# Shaping a minibinder against PduA

The target was the bacterial propanediol utilization protein PduA: MAKPATSPKRPMALGMVETKGLVGAIEAADAMVKAAMVELSGHERVTAGLVTFFVQGEVGAVKAATDAGAAAARRVGELVSVHVIPRPHEQLYKILPPMTPISK

The starting binder was: DAMRAAIFRRYKSHFKMTLRRGKFDEDLVDDEFGEKIFEWFDETKNLVETGDLLIDFLRSKNKGEPVVDESFRRNFLVVLSGVLADYKEALAN

Predicted complex (target, then binder):
């Protein structure tokens, strides 16, 4: 049998950029995926015009993507928050918007 | 202990940013807050329960009127999840 298709999983880092307004958020998301090898894995709109984009990937790539996204958000609109979490606790994915399929 | 303090220190700026967004006094991110993270997680074994206890604790100490909306709570839990994952890793060693 060939070696399992799933090599030992590397922890996926989670990056997020929160902006006021959808236009700024789209510019930030575009910058993030162009800056590094990351997957744009979800977004969340909350009331009051706040929009958050999430990216996942290797921690260095996520840091680079998030830095680029934050810069774009500052230039185009209003950057509210940024976070890079190198290894989120697995219980987090139960409360985030659908980003990765989870049994349940 | 020194391991818990080191982990917490790694995330202090993230907590301060989150608290600032919620109009909390960011100086509430202190050693007492840091200790309660680990004490309450050890008790609950649950990210969400721990996070909600911590938010209630912060609200009880804050003198202003903070903004604790769903986005604040989600952002707080995101940062907390980083702390708890590092804690779990450290305990496994």
């Amino acid at each position: 049998m060939a070696k399992p298709a799933t090599s030992p999983k590397r922890p996926m880092a989670l990056g997020m950029v929160e902006t006021k307004g959808l236009v700024g958020a789209i510019e930030a998301a575009d910058a993030m995926v162009k800056a590094a090898m990351v997957e744009l894995s979800g977004h969340e709109r909350v009331t009051a015009g706040l929009v958050t984009f999430f990216v996942q990937g290797e921690v260095g790539a996520v840091k680079a993507a998030t830095d680029a996204g934050a810069a774009a958000a500052r230039r185009v609109g209003e950057l509210v928050s940024v976070h890079v979490i190198p290894r989120p606790h697995e219980q987090l994915y139960k409360i985030l918007p659908p980003m990765t399929p989870i049994s349940k | 202990d020194a391991m818990r303090a080191a982990i917490f220190r790694r995330y202090k700026s993230h907590f301060k940013m989150t608290l600032r967004r919620g109009k909390f006094d960011e100086d509430l991110v202190d050693d007492e807050f840091g200790e309660k993270i680990f004490e309450w997680f050890d008790e609950t074994k649950n990210l969400v329960e721990t996070g909600d206890l911590l938010i209630d604790f912060l609200r009880s100490k804050n003198k202003g009127e903070p903004v604790v909306d769903e986005s604040f709570r989600r952002n707080f839990l995101v940062v907390l999840s980083g702390v708890l994952a590092d804690y779990k890793e450290a305990l496994a060693n």

All structures and binding effects here were computed rather than measured, and they may be mistaken.

## Helices 1 and 4 against the target's strands

The first mutant combined N75→K and L84→V in binder helix 4, and predicted binding was reduced. N75 had rested against target M16. The lysine kept that contact and added salt bridges to target E18 and E44 and a hydrogen bond to T52, while position 84 still touched target H89. The richer contacts did not explain the setback, and the starting sequence remained the working design.

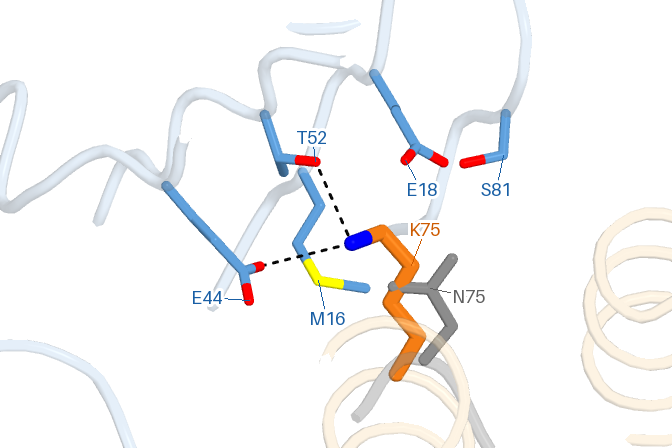
N75→K, with the old side chain gray, the new one orange, and target M16, E18, E44 and T52 blue. Here and below, any dashes link polar atoms that lie close in one sampled model; the discussion ignores those that don't recur across predictions.

M17→K in helix 1, paired with S71→R in helix 4, came out behind in the prediction. The arginine replaced a hydrogen bond to target E18 with a salt bridge and reached target V46 and L50. But where M17 had lain along target S81, V82 and H83, lysine only grazed the surface, and binder V79 lost H83 too. Those losses may have outweighed the new charge pair.

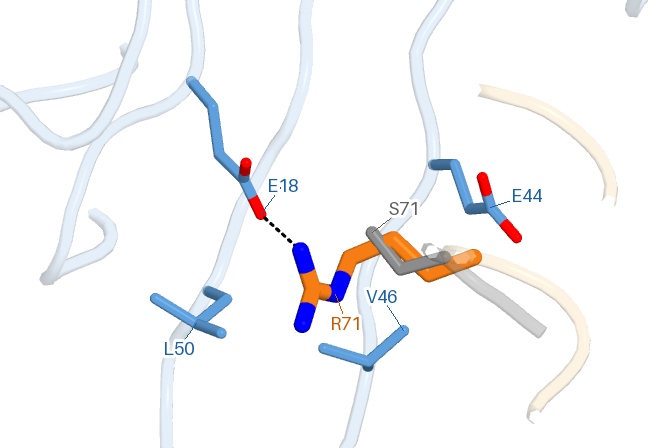
S71→R beside target E18, V46 and L50.

With H14→D alone, in helix 1, predicted binding was improved. Both side chains sat against target H83 and hydrogen-bonded to it, so the contacts offered no clear reason. Perhaps a compact carboxylate made a better partner for that histidine than another histidine did. D14 entered the working design.

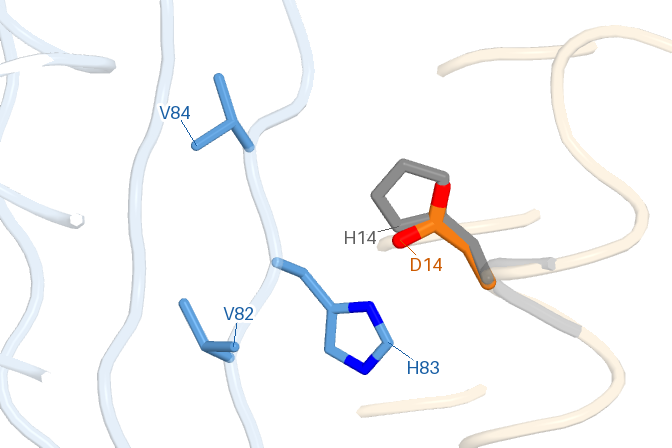
H14→D beside target V82, H83 and V84.

T18→V in helix 1 and R74→L in helix 4 left predicted binding essentially unchanged. Position 18 hardly reached target H83 either way. Leucine kept the arginine's contact with target F54 but gave up the salt bridge to E44 and the hydrogen bond to T52. Meanwhile binder N75 gained contact with target M16 and hydrogen bonds to target S81 and H83, possibly compensating. Neither mutation was kept.

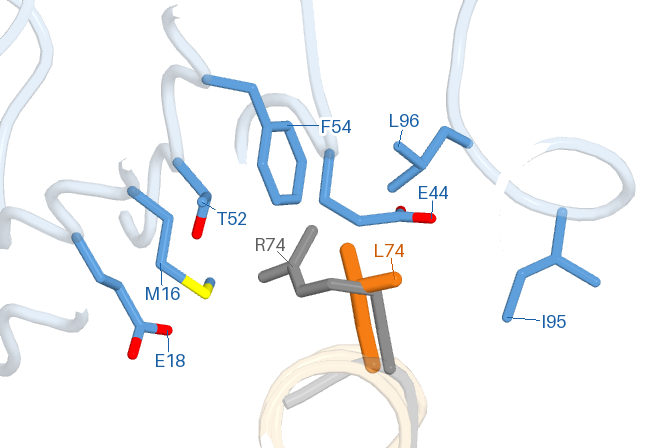
R74→L among target E44, T52 and F54.

## Helices 3 and 4, from the strands to the H89 loop

For S71→E and K88→Y, at opposite ends of helix 4, the predicted effect was strongly negative. S71 had hydrogen-bonded to target E18 and touched V46, while K88 had formed a salt bridge with target E90. The mutant could not be placed reliably, so its contacts were unknown. Repulsion between the new glutamate and target E18 was one plausible cause, and the removal of lysine's charge another.

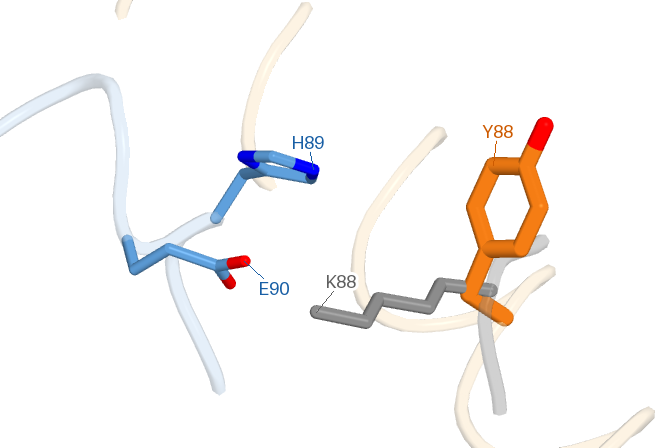
K88→Y overlaid on the earlier design's pose, near target H89 and E90.

L47→E, in helix 3, came out far behind in the prediction. Leucine had nestled against target Q91 and L92, with a backbone hydrogen bond to Q91, and no dependable arrangement emerged with glutamate. The likely lesson was that this spot favored a nonpolar side chain, since shielding a charge from water is costly.

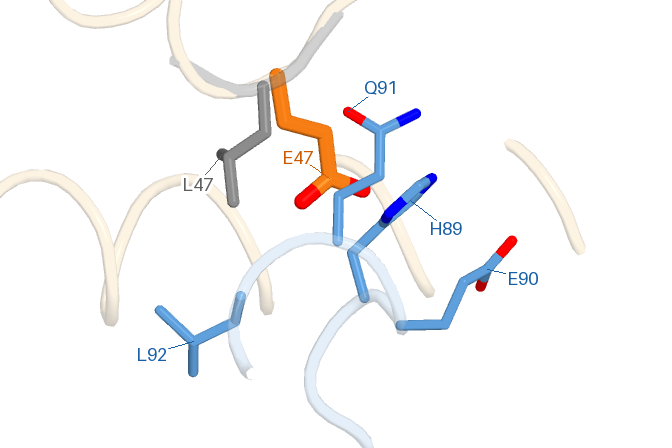
L47→E overlaid on the earlier design's pose, near target E90, Q91 and L92.

Back in helix 4, S81→V sharply reduced predicted binding. The binder's serine had tucked against target P88, H89 and L92, close enough for a backbone-to-backbone hydrogen bond with H89. With valine, the binding mode became uncertain. So close an approach probably left little room for a branched side chain.

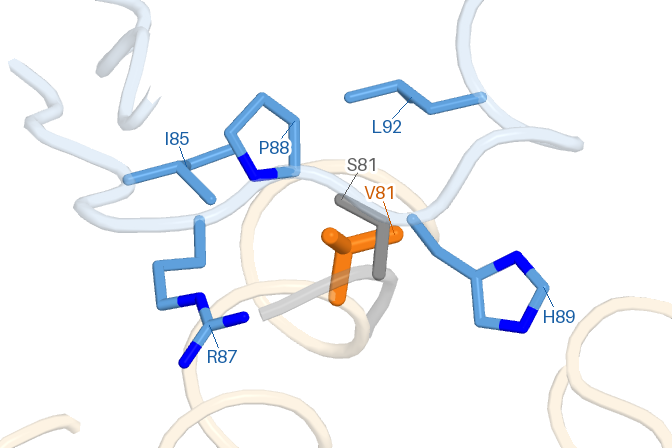
S81→V beside target P88, H89 and L92.

N75→R with S81→M, in the same helix, also had a large negative effect on predicted binding. These replaced the asparagine that hydrogen-bonded to target E18 and that closely fitted serine, and no trustworthy complex resulted. Crowding at binder position 81 would fit both valine and methionine, although the arginine could have contributed.

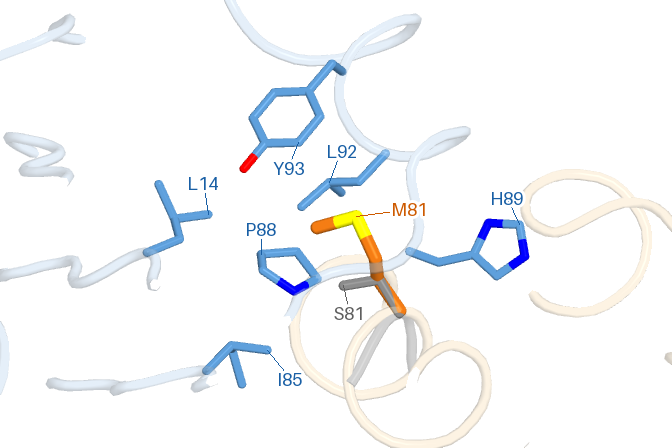
S81→M overlaid on the earlier design's pose, among target P88, H89 and L92.

The helix 4 pair R74→V and V79→K fell far behind in the prediction. R74 had engaged target E44, T52 and F54, and V79 had leaned on target H83; where their replacements sat was unresolved. Because an earlier mutant had tolerated losing R74, suspicion fell on the long, charged lysine, though valine at 74 need not behave like leucine.

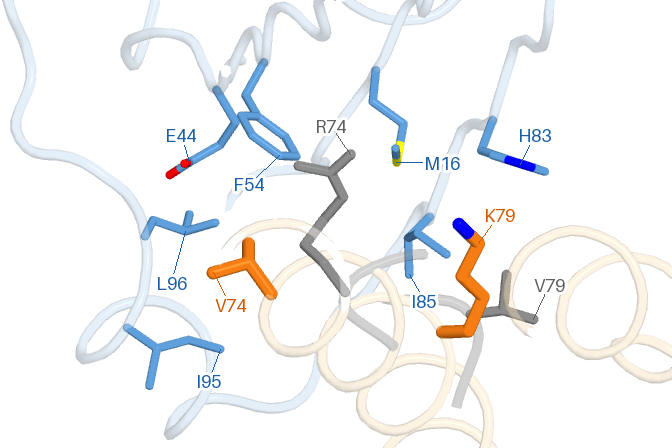
R74→V and V79→K with target E44, F54, H83 and I85.

## Around target H83

M17→Q in helix 1 and G34→E in helix 2 came out ahead in the prediction. Glutamine preserved methionine's contacts with target S81 and H83 and added a hydrogen bond to the backbone of target V82, a natural partner for an amide. Binder Y11 also gained contact with target I85. Position 34 had no lasting target contact before or after, but replacing glycine may have steadied its helix. Both mutations joined the working design, their contributions unseparated.

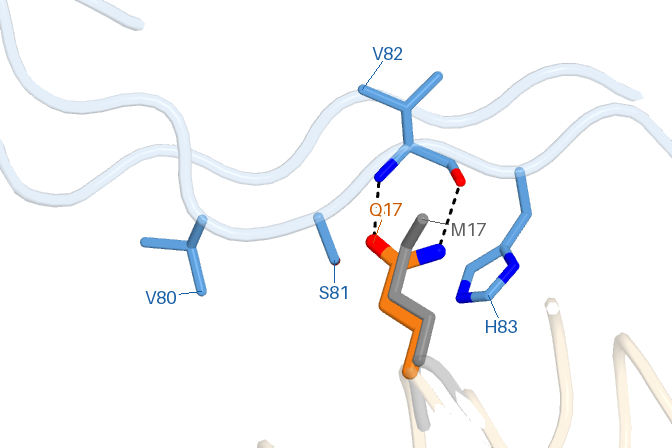
M17→Q alongside target S81, V82 and H83.

Predicted binding was greatly reduced by V79→H with E89→A, both in helix 4. The histidine stayed against target H83 and added a hydrogen bond, but binder D14 lost its own hold on that residue, and binder Y11 left target I85. Alanine also gave up the glutamate's contact with target R87. The new hydrogen bond may have displaced a more useful one.

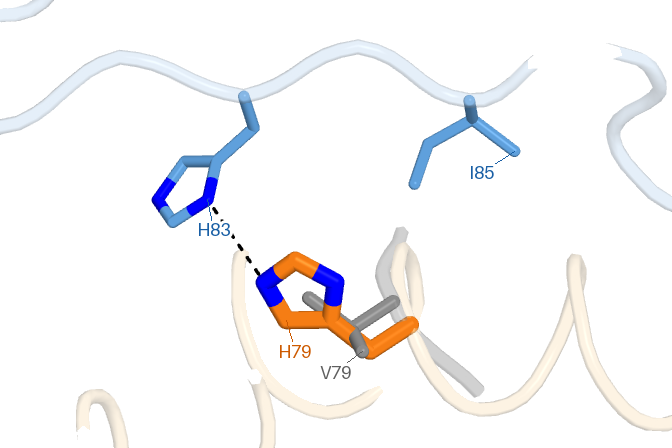
V79→H beside target H83 and I85.

On its own, V79→A had a strongly negative predicted effect. Valine had pressed against target H83, whereas alanine merely brushed target I85. Together with the lysine and histidine mutants, this suggested that position 79 needed a compact nonpolar side chain with enough bulk to fill the gap.

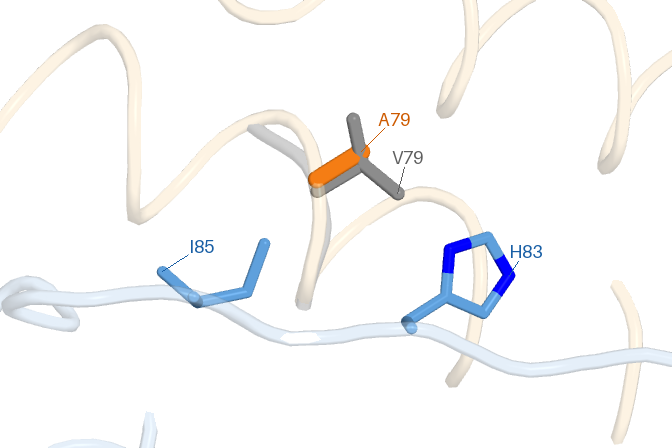
V79→A beside target H83 and I85.

## The target's Q91 helix and H83 strand

L47→F in helix 3 and A85→P in helix 4 put the mutant far behind in the prediction. Phenylalanine kept leucine's contacts and added target H89. Proline, however, only skimmed target R87, where alanine had sat against both R87 and H89. Binder K45 lost its backbone hydrogen bond to target Q91, and binder L84 lost target H89. Proline may have distorted its helix, or the larger ring may have shifted the fit.

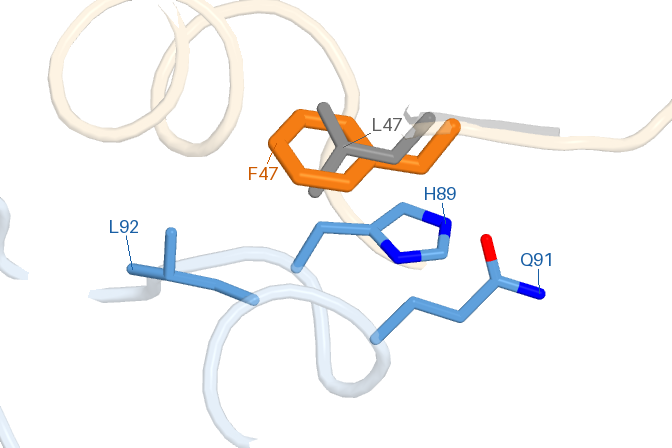
L47→F with target H89, Q91 and L92.

D14→H and Q17→M restored the original helix 1, and predicted binding was reduced. Histidine still hydrogen-bonded to target H83, and methionine still touched target S81 and H83, but the bond to the target's V82 backbone disappeared. Since binder E34 remained, it evidently could not sustain the full predicted gain alone.

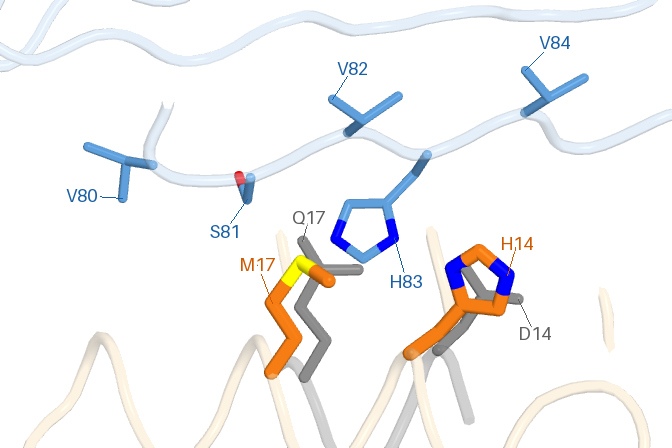
D14→H and Q17→M along target V80 through V84.

With L77→F and G82→W in helix 4, the predicted effect was heavily negative. L77 had contacted target I95, and G82 had lain just within reach of target I85 and R87. The mutant found no convincing placement. Two large rings may have overfilled the interface, as a glycine with little contact need not have free space beside it.

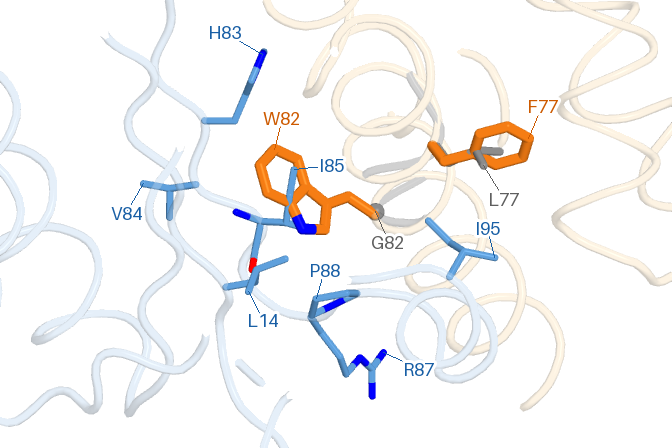
L77→F and G82→W overlaid on the earlier design's pose, near target I85, R87 and I95.

K45→L, in a binder loop, together with L47→N in helix 3, greatly reduced predicted binding. Both original residues had made backbone hydrogen bonds to target Q91, and the new geometry was too uncertain to read. As with glutamate, a polar residue at 47 probably made a poor substitute for leucine against target L92, though the loop mutation might have shared the blame.

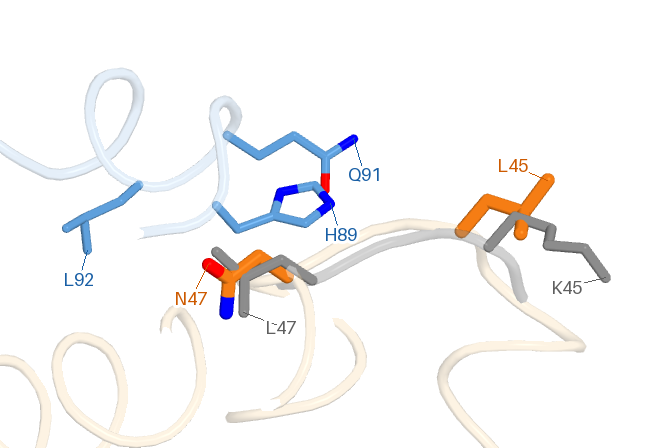
K45→L and L47→N near target H89, Q91 and L92.

## The edges of the interface

E70→P, in the loop before helix 4, and K88→E, near that helix's far end, improved predicted binding. E70 had made no consistent target contact, whereas proline settled onto the nonpolar target residues V46 and L50, and may also have stiffened the loop. Position 88 traded its salt bridge with target E90 for a hydrogen bond to target H89. Elsewhere, binder R74 gained a salt bridge to target E18, and binder L84 lost target H89. Either mutation could have driven the gain, and both went into the working design.

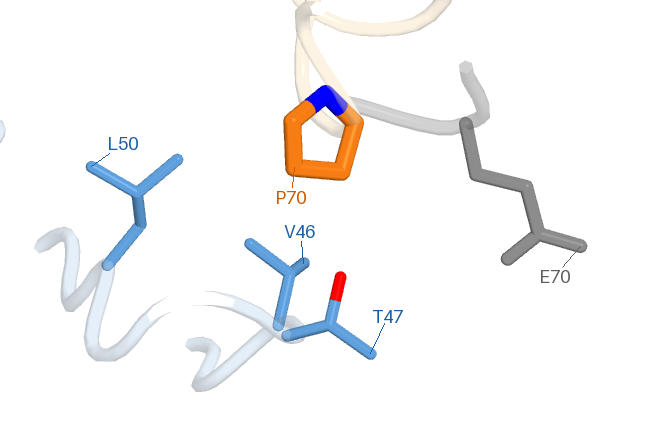
E70→P with target V46, T47 and L50, the old binder overlaid on the new pose.

Q17→N and R21→V, in helix 1, came out behind in the prediction. Asparagine, one carbon shorter, lost glutamine's contacts with target S81, V82 and H83, suggesting that reach mattered. Valine still touched target V80 but could not keep the arginine's salt bridge to target E18. Binder P70 also left target V46 and L50. New contacts from binder T18 to target H83 and from binder S71 to target V46 apparently did not compensate.

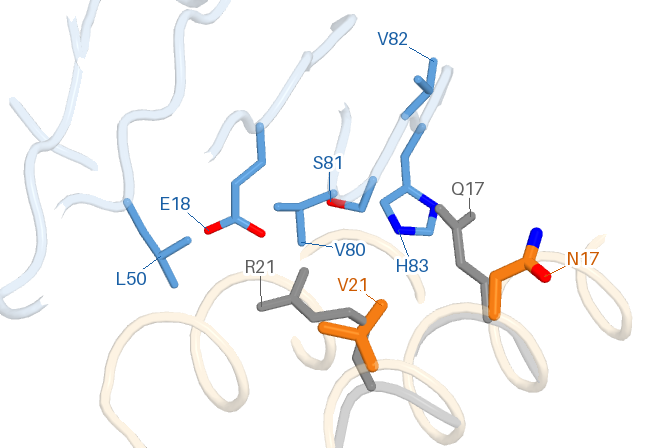
Q17→N and R21→V with target E18, V80, V82 and H83.

## What PduA asked of a binder

The best design carried H14→D, M17→Q, G34→E, E70→P and K88→E, and came out far ahead of the start in the prediction, with a confidently modelled interface: DAMRAAIFRRYKSDFKQTLRRGKFDEDLVDDEFEEKIFEWFDETKNLVETGDLLIDFLRSKNKGEPVVDPSFRRNFLVVLSGVLADYEEALAN

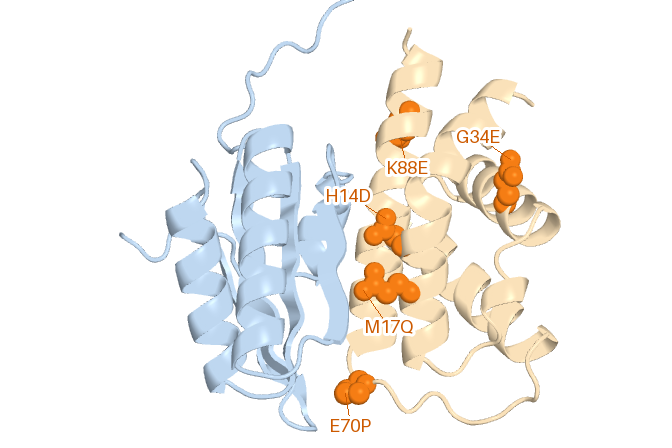
The final complex, with the target pale blue, the binder pale orange, and side chains that differ from the start as orange spheres.

The predictions favored a binder that surrounded target H83 with a short carboxylate at 14, an amide at 17 long enough to reach the target backbone, and valine at 79. Near target H89, Q91 and L92, they favored a nonpolar leucine at binder position 47 and a small serine at 81. Single mutations gave the clearest evidence for positions 14, 47, 79 and 81.

Around these, the preferred binder set P70 on target V46 and L50, L77 and V78 on further nonpolar surface, and R21 and R74 toward target E18 and E44, although R74 appeared replaceable in one mutant. Its E88 and E89 met target H89 and R87.

The predictions disfavored polar residues at binder position 47, extra bulk at 81, and a smaller or polar residue at 79. With less certainty, because the mutations came in pairs, they also argued against glutamate at 71, large rings at 77 and 82, and proline at 85. Added contacts alone did not ensure better predicted binding, especially when established ones were lost.